A nanobody against methylated-DNA--[protein]-cysteine S-methyltransferase

We start with a nanobody of 118 residues that sits across a helix of its target and reaches into the loops around it. The target is methylated-DNA--[protein]-cysteine S-methyltransferase from Actinomycetota, a DNA repair protein.

Here is the target sequence: MVPPTAGSTAGPVGHARYRRRDVTDAGSTLFDTAIGACGIAWGPQGVTAVALPAAAPAATRAWLRRRSPEAVPGPAPEAVRAAIDAIRALLDGEPRDLREVVLDVGGLSPFDRDVYAAARDIVPGQTCTYGEIAARLGDPGAARAVGGALGRNPFPIVVPCHRVVAAGGRAGGFSAPGGRATKLAMLDIERVHAAGATLF

And here is the starting nanobody: EVQLVESGGGLVQPGGSLTLSCAASGFTVDEATVAWYRQAPGKKRELVAGVLAENYLVYMDSVKGRFTISRDNAKNSVYLQMNSLRAEDTAVYYCAARVENWFDSGYWGQGTLVTVSS

Folding the sequences together gives this model.
């Protein structure tokens, strides 16, 4: 039987596997939203990172590369396309439920996973305090640790860390490139499209 | 201290135009949510338009296509351009801002009267 191509001799012939395997399913792309160009990266186990807009698209792309160095820029598969559409709709003011987006949480500590799962239960237009999240996890003294976990959040928007605020209504910190202003903008978008249609 | 000072109100005929100005001090308008509200006699105060961080603009349905909100960072001011004015736009217009605490009712100016009348 003649080999299909001479150039494929490439040494490994290979061979190694009977099924050719895709050595990477990981990819990334940028997409426009009402708050600027966001980014998303994915792999075989789901979404690996979401990027909020940086100062320019190149900076947003650089951030994605640091978080997901295996991801090759390219077109998003159907499940990731659906996530992109849902993120765009949410930032346009539709109260989209992003809990169905599959996240790759395999590299996260059990505590971080629990914090992100609790945060994902906060619906658009609502907030919780860091202390309320800590109490839901059975550790009411852990508000600062909850804040640390949210500061490490690889999936902003989908894990809605912007909806977690300090006691007394202060916005708290926000690690994204726009900082507190980006957090307040996302909260205001969600609030103005909720019942009542007001900003204050 | 935070202050918001509205100006530009007045009497205008139906179909006419006015520009309202809101001069801010004590904070920078590009880091806050700034909005125009209005209150007609006997009515509740209602949101007209707002400018959020990232230049996200909101308008209530009754003014879409007729009113434009804008921000001038150099003058630390926010403007409301009102075109195609109607009698039902008659109200006191208030500039309001939320600077830090997103649960607060914000800081409010004293208002400027717009009367649309023949």
């Amino acid at each position: 039987m003649v080999p299909p191509t001479a150039g494929s001799t490439a040494g490994p012939v290979g061979h190694a596997r009977y099924r050719r395997r895709d050595v990477t399913d990981a990819g990334s792309t940028l997409f426009d939203t009402a708050i600027g160009a966001c980014g998303i990266a994915w792999g075989p186990q789901g979404v690996t990172a979401v990027a909020l807009p940086a100062a320019a698209p190149a900076a947003t792309r650089a951030w994605l590369r640091r978080r997901s160095p295996e991801a090759v820029p390219g077109p998003a598969p159907e499940a990731v396309r659906a996530a992109i559409d849902a993120i765009r709709a949410l930032l346009d003011g539709e109260p989209r439920d992003l809990r169905e987006v599959v996240l790759d949480v395999g590299g996260l500590s059990p505590f971080d996973r629990d914090v992100y799962a609790a945060a994902r239960d906060i619906v658009p237009g609502q907030t919780c305090t860091y202390g309320e999240i800590a109490a839901r996890l059975g550790d009411p003294g852990a508000a600062r640790a909850v804040g640390g976990a949210l500061g490490r959040n690889p999936f902003p928007i989908v894990v809605p860390c912007h909806r977690v605020v300090a006691a007394g209504g202060r916005a708290g910190g926000f690690s994204a490139p726009g900082g507190r202003a980006t957090k307040l903008a996302m909260l205001d978008i969600e609030r103005v499209h909720a019942a009542g249609a007001t900003l204050f | 201290e935070v202050q918001l000072v509205e100006s530009g109100g007045g009497l205008v005929q139906p179909g006419g135009s006015l520009t309202l100005s809101c001069a801010a001090s004590g904070f920078t308008v590009d880091e806050a949510t700034v909005a125009w509200y209005r209150q007609a006699p006997g009515k509740k105060r209602e949101l007209v338009a707002g400018v959020l961080a990232e230049n996200y603009l909101v308008y209530m349905d009754s003014v879409k296509g007729r009113f434009t909100i804008s921000r001038d960072n150099a003058k630390n001011s926010v403007y409301l351009q009102m075109n195609s004015l109607r009698a039902e736009d008659t109200a006191v217009y208030y500039c309001a801002a939320r600077v830090e605490n997103w649960f607060d009712s914000g800081y409010w100016g004293q208002g400027t009267l717009v009367t649309v009348s023949s």

Every structure and binding outcome here is a computed prediction, with no experiment behind it. Numbering runs sequentially along each chain, not by an antibody scheme.

On the helix, the target's Asp188 takes a hydrogen bond from binder Thr33 and a salt bridge from binder Arg98. The target's last residue, Phe200, lies against the binder's Thr33, Tyr37, Ala96 and Arg98. The nanobody's second binding loop, CDR2, covers the helix and target Ala34 and Ile35, while CDR3 reaches the loop around target Gly169. We compare each candidate with the incumbent, the best design so far.

1. Following A96D/E100D, the target is predicted to be bound far worse than by the starting design. Binder Ala96 rests against target Phe200, while Glu100 only grazes the target. The candidate has no reliable pose, so we can only suspect the cost of burying a charge beside an aromatic ring.

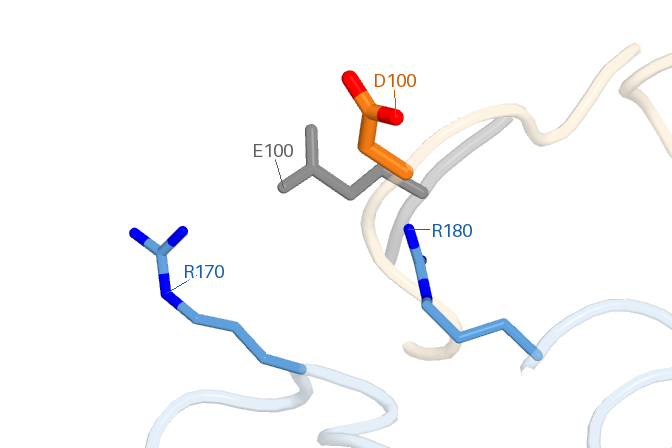
Here is E100D, with the old side chain in gray, the new one in orange, and target Arg170 and Arg180 in blue. The close-ups each come from a single predicted structure, whose polar contacts are dashed; the description keeps to bonds found in a majority of the models.

2. The E100V variant's predicted grip is about as tight as before. Glutamate skims target Arg170, Ala171 and Arg180, and valine skims only Ala171. The acid apparently gains little from those arginines, and we keep the incumbent.

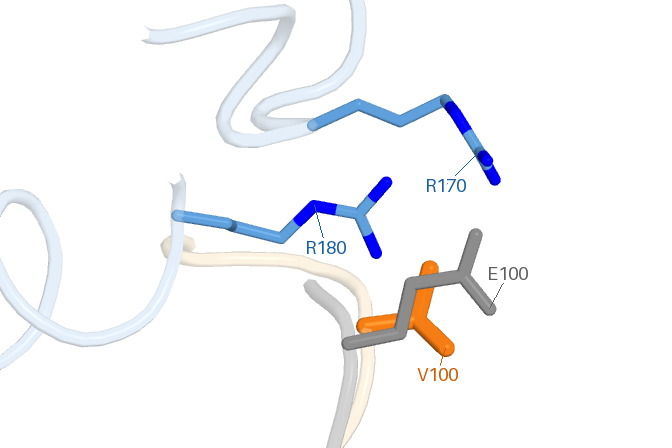
E100V is shown beside target Arg170 and Arg180.

3. Grafting A97V onto the incumbent loosens its modelled grip. Binder Ala97 hardly meets target Phe200, and the valine variant cannot be placed with confidence. A branched side chain may disturb the base of CDR3, but the contacts do not explain the loss.

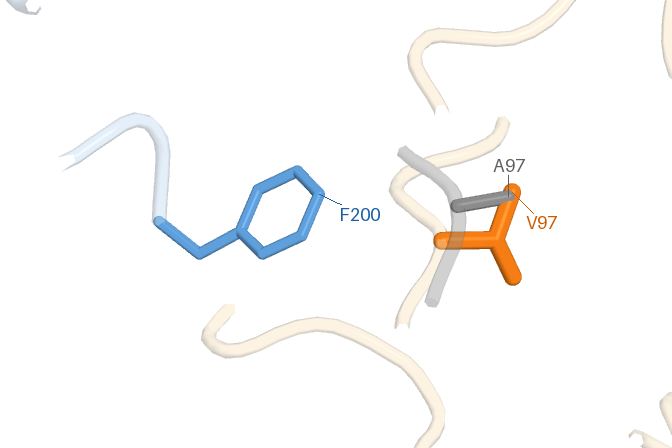
A97V appears with target Phe200.

4. The A53D/R98Y mutant is expected to bind far less avidly than the incumbent. Binder Ala53 touches target Ala181, while Arg98 pairs with target Asp188, bonds to the Leu199 backbone and lies against Phe200. No dependable pose emerges. Tyrosine cannot supply that salt bridge, and aspartate may suit a nonpolar contact poorly, so either change could be responsible.

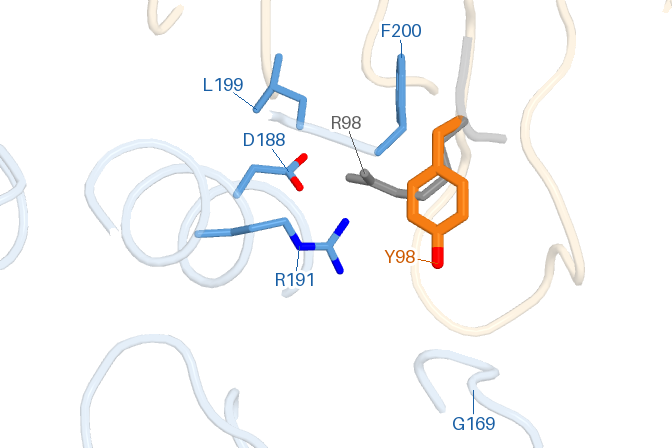
R98Y is laid onto the earlier pose, among target Asp188, Arg191, Leu199 and Phe200.

5. With F103N, the target is predicted to be held about as well as by the incumbent. Phenylalanine contacts target Val165 and Gly169, and asparagine keeps only Gly169. The ring seems to contribute little here, and the incumbent stays.

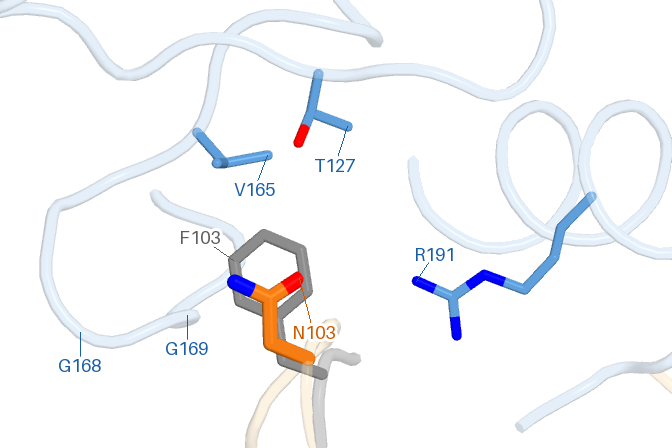
We see F103N near target Val165, Gly168, Gly169 and Arg191.

6. The Y56F variant's computed grip is looser than before. Binder Tyr56 lies against target Ala34 and Ile189, and with phenylalanine the pose becomes uncertain. Only the hydroxyl is removed, which suggests that it matters, although these packing contacts do not tell us why.

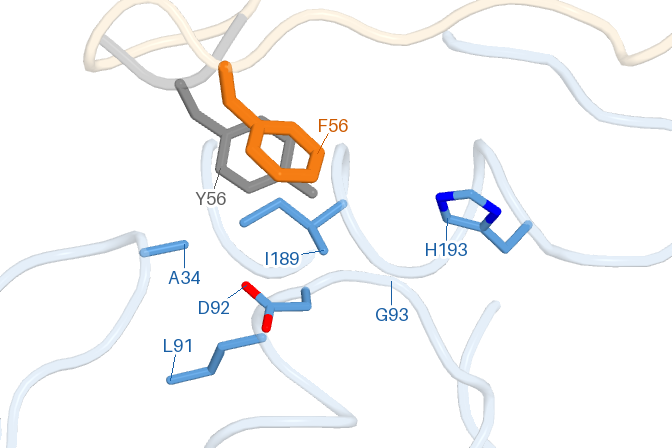
Y56F is drawn with target Ala34, Asp92, Ile189 and His193.

7. Putting R98L/F103Y into the incumbent greatly weakens its predicted hold. We have no trustworthy pose, but leucine cannot replace the salt bridge from binder Arg98 to target Asp188. Since position 103 tolerates asparagine, losing the arginine is the likelier cause, though a tyrosine near target Val165 and Gly169 could also contribute.

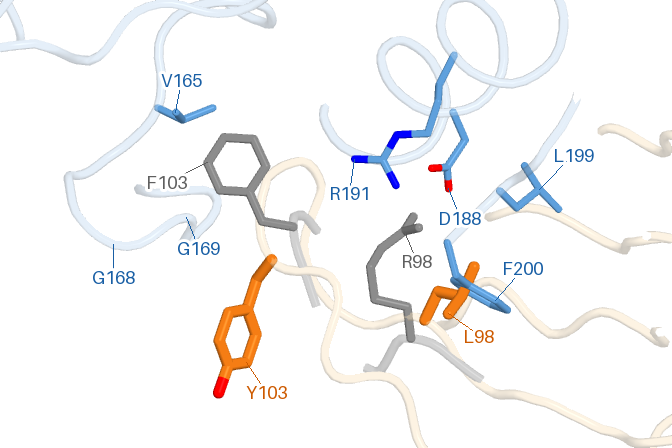
R98L/F103Y is laid onto the earlier pose, with target Val165, Gly169, Asp188 and Phe200.

8. The F103I mutant is expected to bind more avidly than the incumbent. Isoleucine keeps the contacts with target Val165 and Gly169 and adds Ala171. Its backbone now hydrogen bonds to the target's Gly169 backbone and to Arg191, which also gains a salt bridge from binder Asp104. A compact, branched hydrophobe plausibly lets the two loops settle closer together. We carry F103I forward.

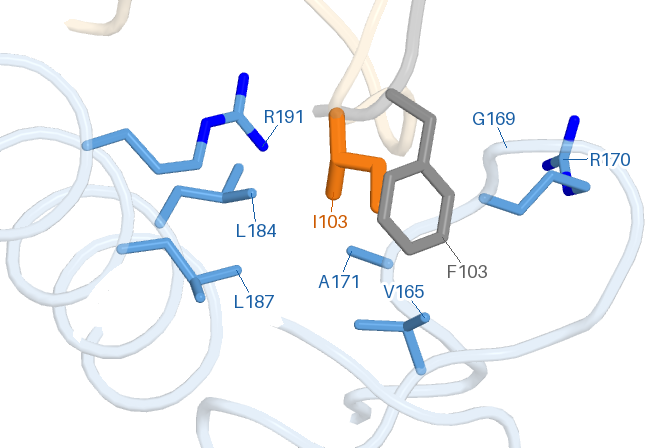
F103I is shown with the old binder laid onto the new pose, beside target Val165, Gly169, Ala171 and Arg191.

9. Following E54L/W102Y, predicted binding is far better than the incumbent's. Binder Glu54 touches target Ile35, whereas leucine also reaches Thr182 and Ala185, a largely nonpolar patch that probably prefers an uncharged partner. At binder position 102, tyrosine keeps target Arg170 and gives up Gly169. Elsewhere, packing grows at target Ala181, Leu184 and Arg170, while hydrogen bonds to Leu199 and Arg191 go. We cannot divide the credit, and both changes enter the incumbent.

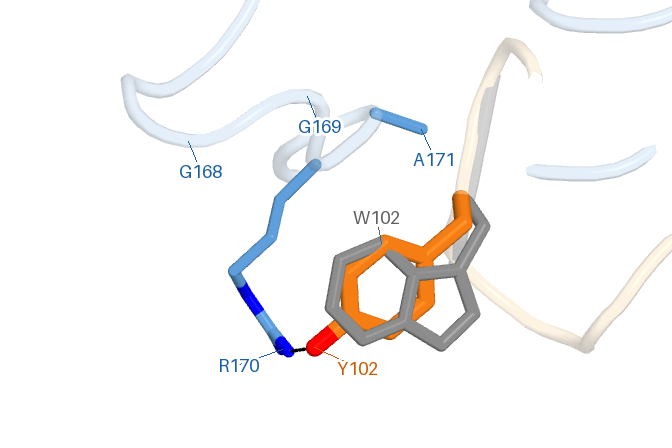
W102Y appears beside the target loop from Gly168 to Ala171.

10. The T33M variant has a looser modelled grip than the incumbent. Methionine keeps target Phe200 and adds Leu199, but lacks the hydroxyl that threonine offers Asp188. Binder Tyr37 also loses its bond to the target's Phe200 backbone. The new nonpolar contacts apparently do not repay these losses.

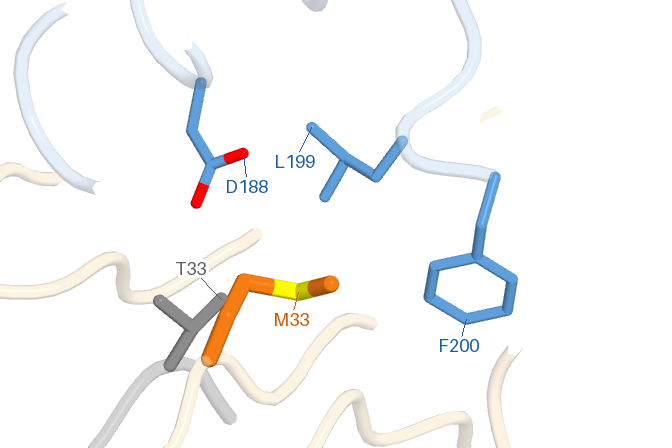
T33M is shown with target Asp188, Leu199 and Phe200.

11. Grafting A53F/Y56N/D104E onto the incumbent is predicted to loosen its grip severely. By now binder Tyr56 both packs against target Ala34 and Ile189 and hydrogen bonds to His193 and the Asp92 backbone. Asparagine manages only a bond to the backbone of that alanine. Binder Glu104 loses the salt bridge to target Arg191, while Phe53 adds contact with target Leu184. The losses at 56 and 104 look costly, but neither is isolated.

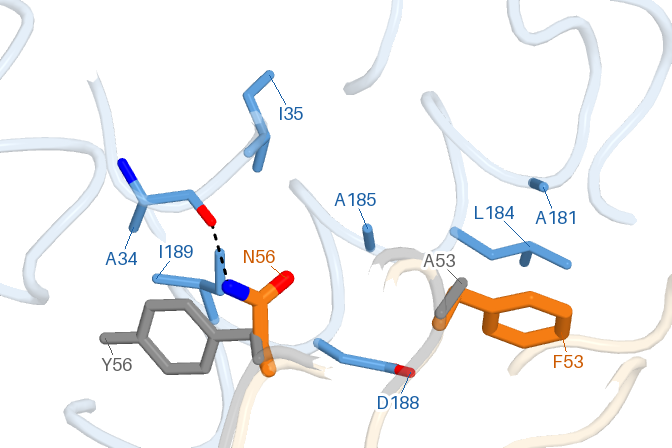
Y56N and A53F are drawn with target Ala34, Ala181, Leu184, Ala185 and Ile189.

12. The A53S/N101D/Y102W mutant is expected to bind much as the incumbent does. Serine keeps alanine's contacts with target Ala181 and Ala185. Binder Asp101 loses asparagine's hydrogen bond to target Arg180 but forms a salt bridge with Arg170, as does binder Glu100, and tryptophan regains target Gly169. The added charge pairs bring no evident net benefit, perhaps because water competes for them. None of these changes is kept.

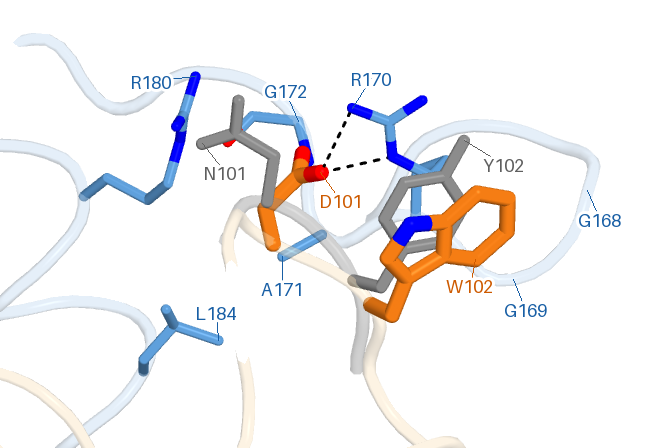
N101D and Y102W appear with target Gly169, Arg170, Ala171, Gly172 and Arg180.

13. After I103V/G106S, the target is predicted to be bound about as well as before. Valine loses some packing on the target loop, yet keeps Val165, Ala171 and the backbone bond to Gly169. Serine rests against target Phe200, which glycine only brushes. Either both changes are mild or they offset each other, and the incumbent stands.

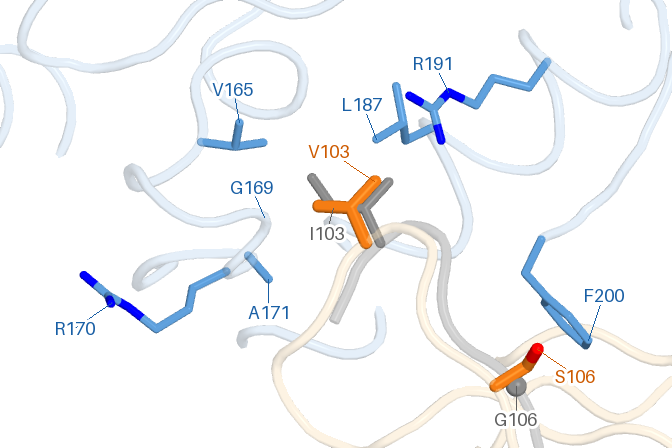
I103V/G106S is shown with target Val165, Gly169, Ala171 and Phe200.

14. The N101E/G106L variant's computed hold is looser than the incumbent's. Glutamate replaces asparagine's hydrogen bond to target Arg180 with salt bridges to Arg170 and Arg180, and leucine packs against target Phe200. However, binder Tyr37 loses its hydrogen bonds to target Thr198 and the backbone of Leu199 and Phe200. One reading is that the bulky leucine nudges the target's tail out of place.

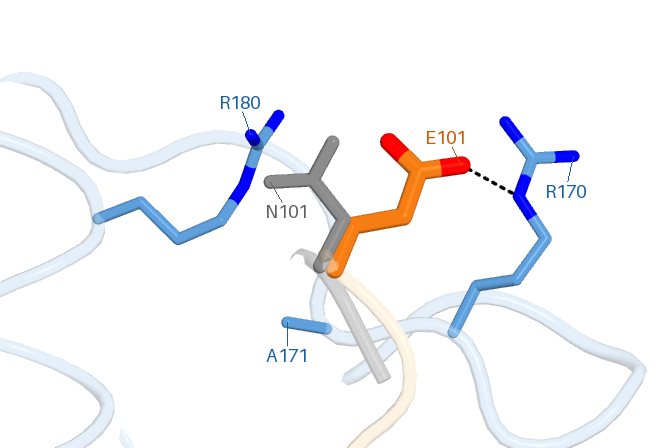
We see N101E beside target Arg170, Ala171 and Arg180.

15. Adding L52F/E100V/N101D to the incumbent improves its predicted grip. Phenylalanine keeps leucine's contacts with target Asp188, Ile189 and Leu199 and extends to Val192. Binder Glu100 has no steady partner, whereas valine lies against target Arg180, Ala181 and Leu184. Binder Asp101 forms a salt bridge with target Arg180, though its backbone bond to Ala171 goes, as do binder hydrogen bonds to target Thr198 and Asp92. E100V and N101D have each appeared in a neutral candidate, so the gain may come from Phe52 or from the combination. We carry all three forward.

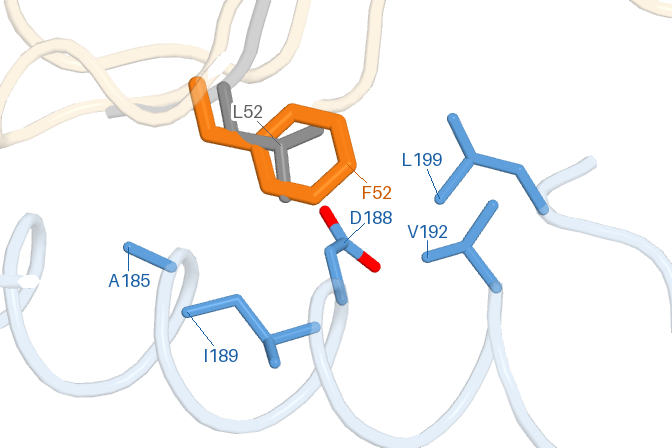
L52F is shown among target Asp188, Ile189, Val192 and Leu199.

16. The F52L/L54I/I103V mutant is expected to bind less avidly than this new incumbent. Back at leucine, binder position 52 loses target Val192 and Leu199. Binder Ile54 keeps target Ile35 and adds Ala185, while Val103 keeps its backbone bonds and trades target Arg170 for Leu187. Losing the ring is a plausible cause, though the other changes may share the blame.

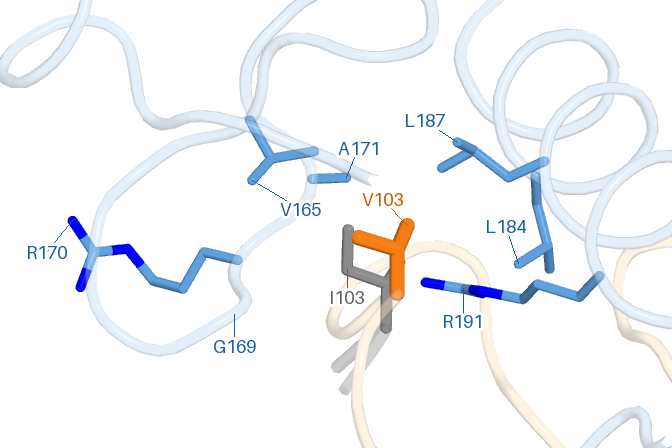
I103V appears with target Val165, Gly169, Ala171, Leu184 and Leu187.

17. Following L54I/Y56F/Y102F, the target is predicted to be bound worse than by the incumbent. Isoleucine again adds target Ala185, and binder Phe102 settles against target Gly169, which tyrosine only grazes. Binder Phe56 keeps its packing but loses the hydrogen bond to target His193. That fits the result for Y56F alone, although L54I is also shared with the previous, weaker candidate.

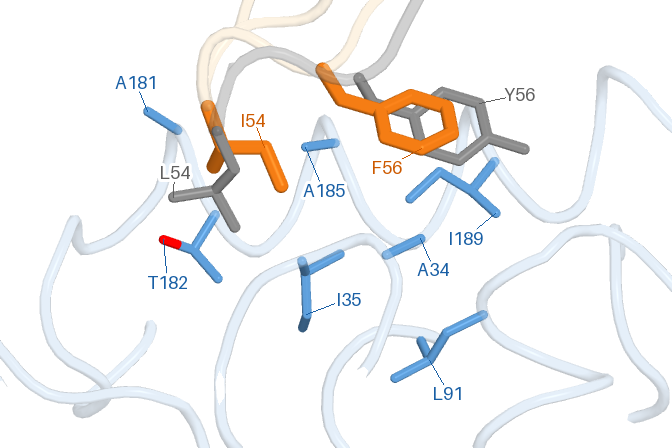
Y56F and L54I are drawn with target Ala34, Ile35, Ala185 and Ile189.

The best design overall is candidate 15, which differs from the start by L52F/E54L/E100V/N101D/W102Y/F103I. It is predicted to bind far better than the starting design, and its interface is modelled with confidence.

Here is its sequence: EVQLVESGGGLVQPGGSLTLSCAASGFTVDEATVAWYRQAPGKKRELVAGVFALNYLVYMDSVKGRFTISRDNAKNSVYLQMNSLRAEDTAVYYCAARVVDYIDSGYWGQGTLVTVSS

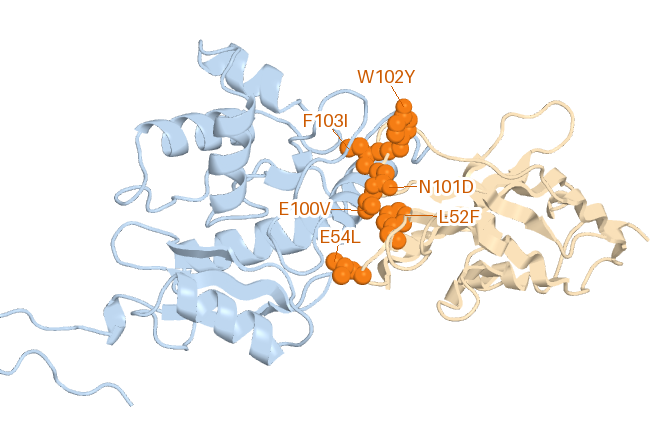
The whole final complex shows the target in pale blue and the binder in pale orange, with side chains that differ from the start as orange spheres.

So what does this target want from a binder? The predictions favor a polar anchor at target Asp188, with a small hydroxyl from binder Thr33 and a positive charge from Arg98. Around it they favor nonpolar cover: binder Phe52 over target Ile189, Val192 and Leu199, binder Leu54 against target Ile35, and binder Val100 against target Ala181 and Leu184. Those three arrive with other changes, so their individual worth is inferred.

The evidence is more direct for binder Tyr56, whose ring packs while its hydroxyl can reach target His193, and for binder Ile103, whose branched side chain fits by target Val165 and Ala171 while its backbone pairs with Gly169. At the target's tail, the predictions favor keeping Phe200 against binder Tyr37, with small binder residues at 96, 97 and 106.

They disfavor candidates that replace binder Thr33, Tyr56 or Arg98, or that bring an acid or a bulky side chain up against target Phe200. Extra salt bridges from binder positions 100 and 101 give no dependable gain, so judge each new contact together with what the rest of the interface loses.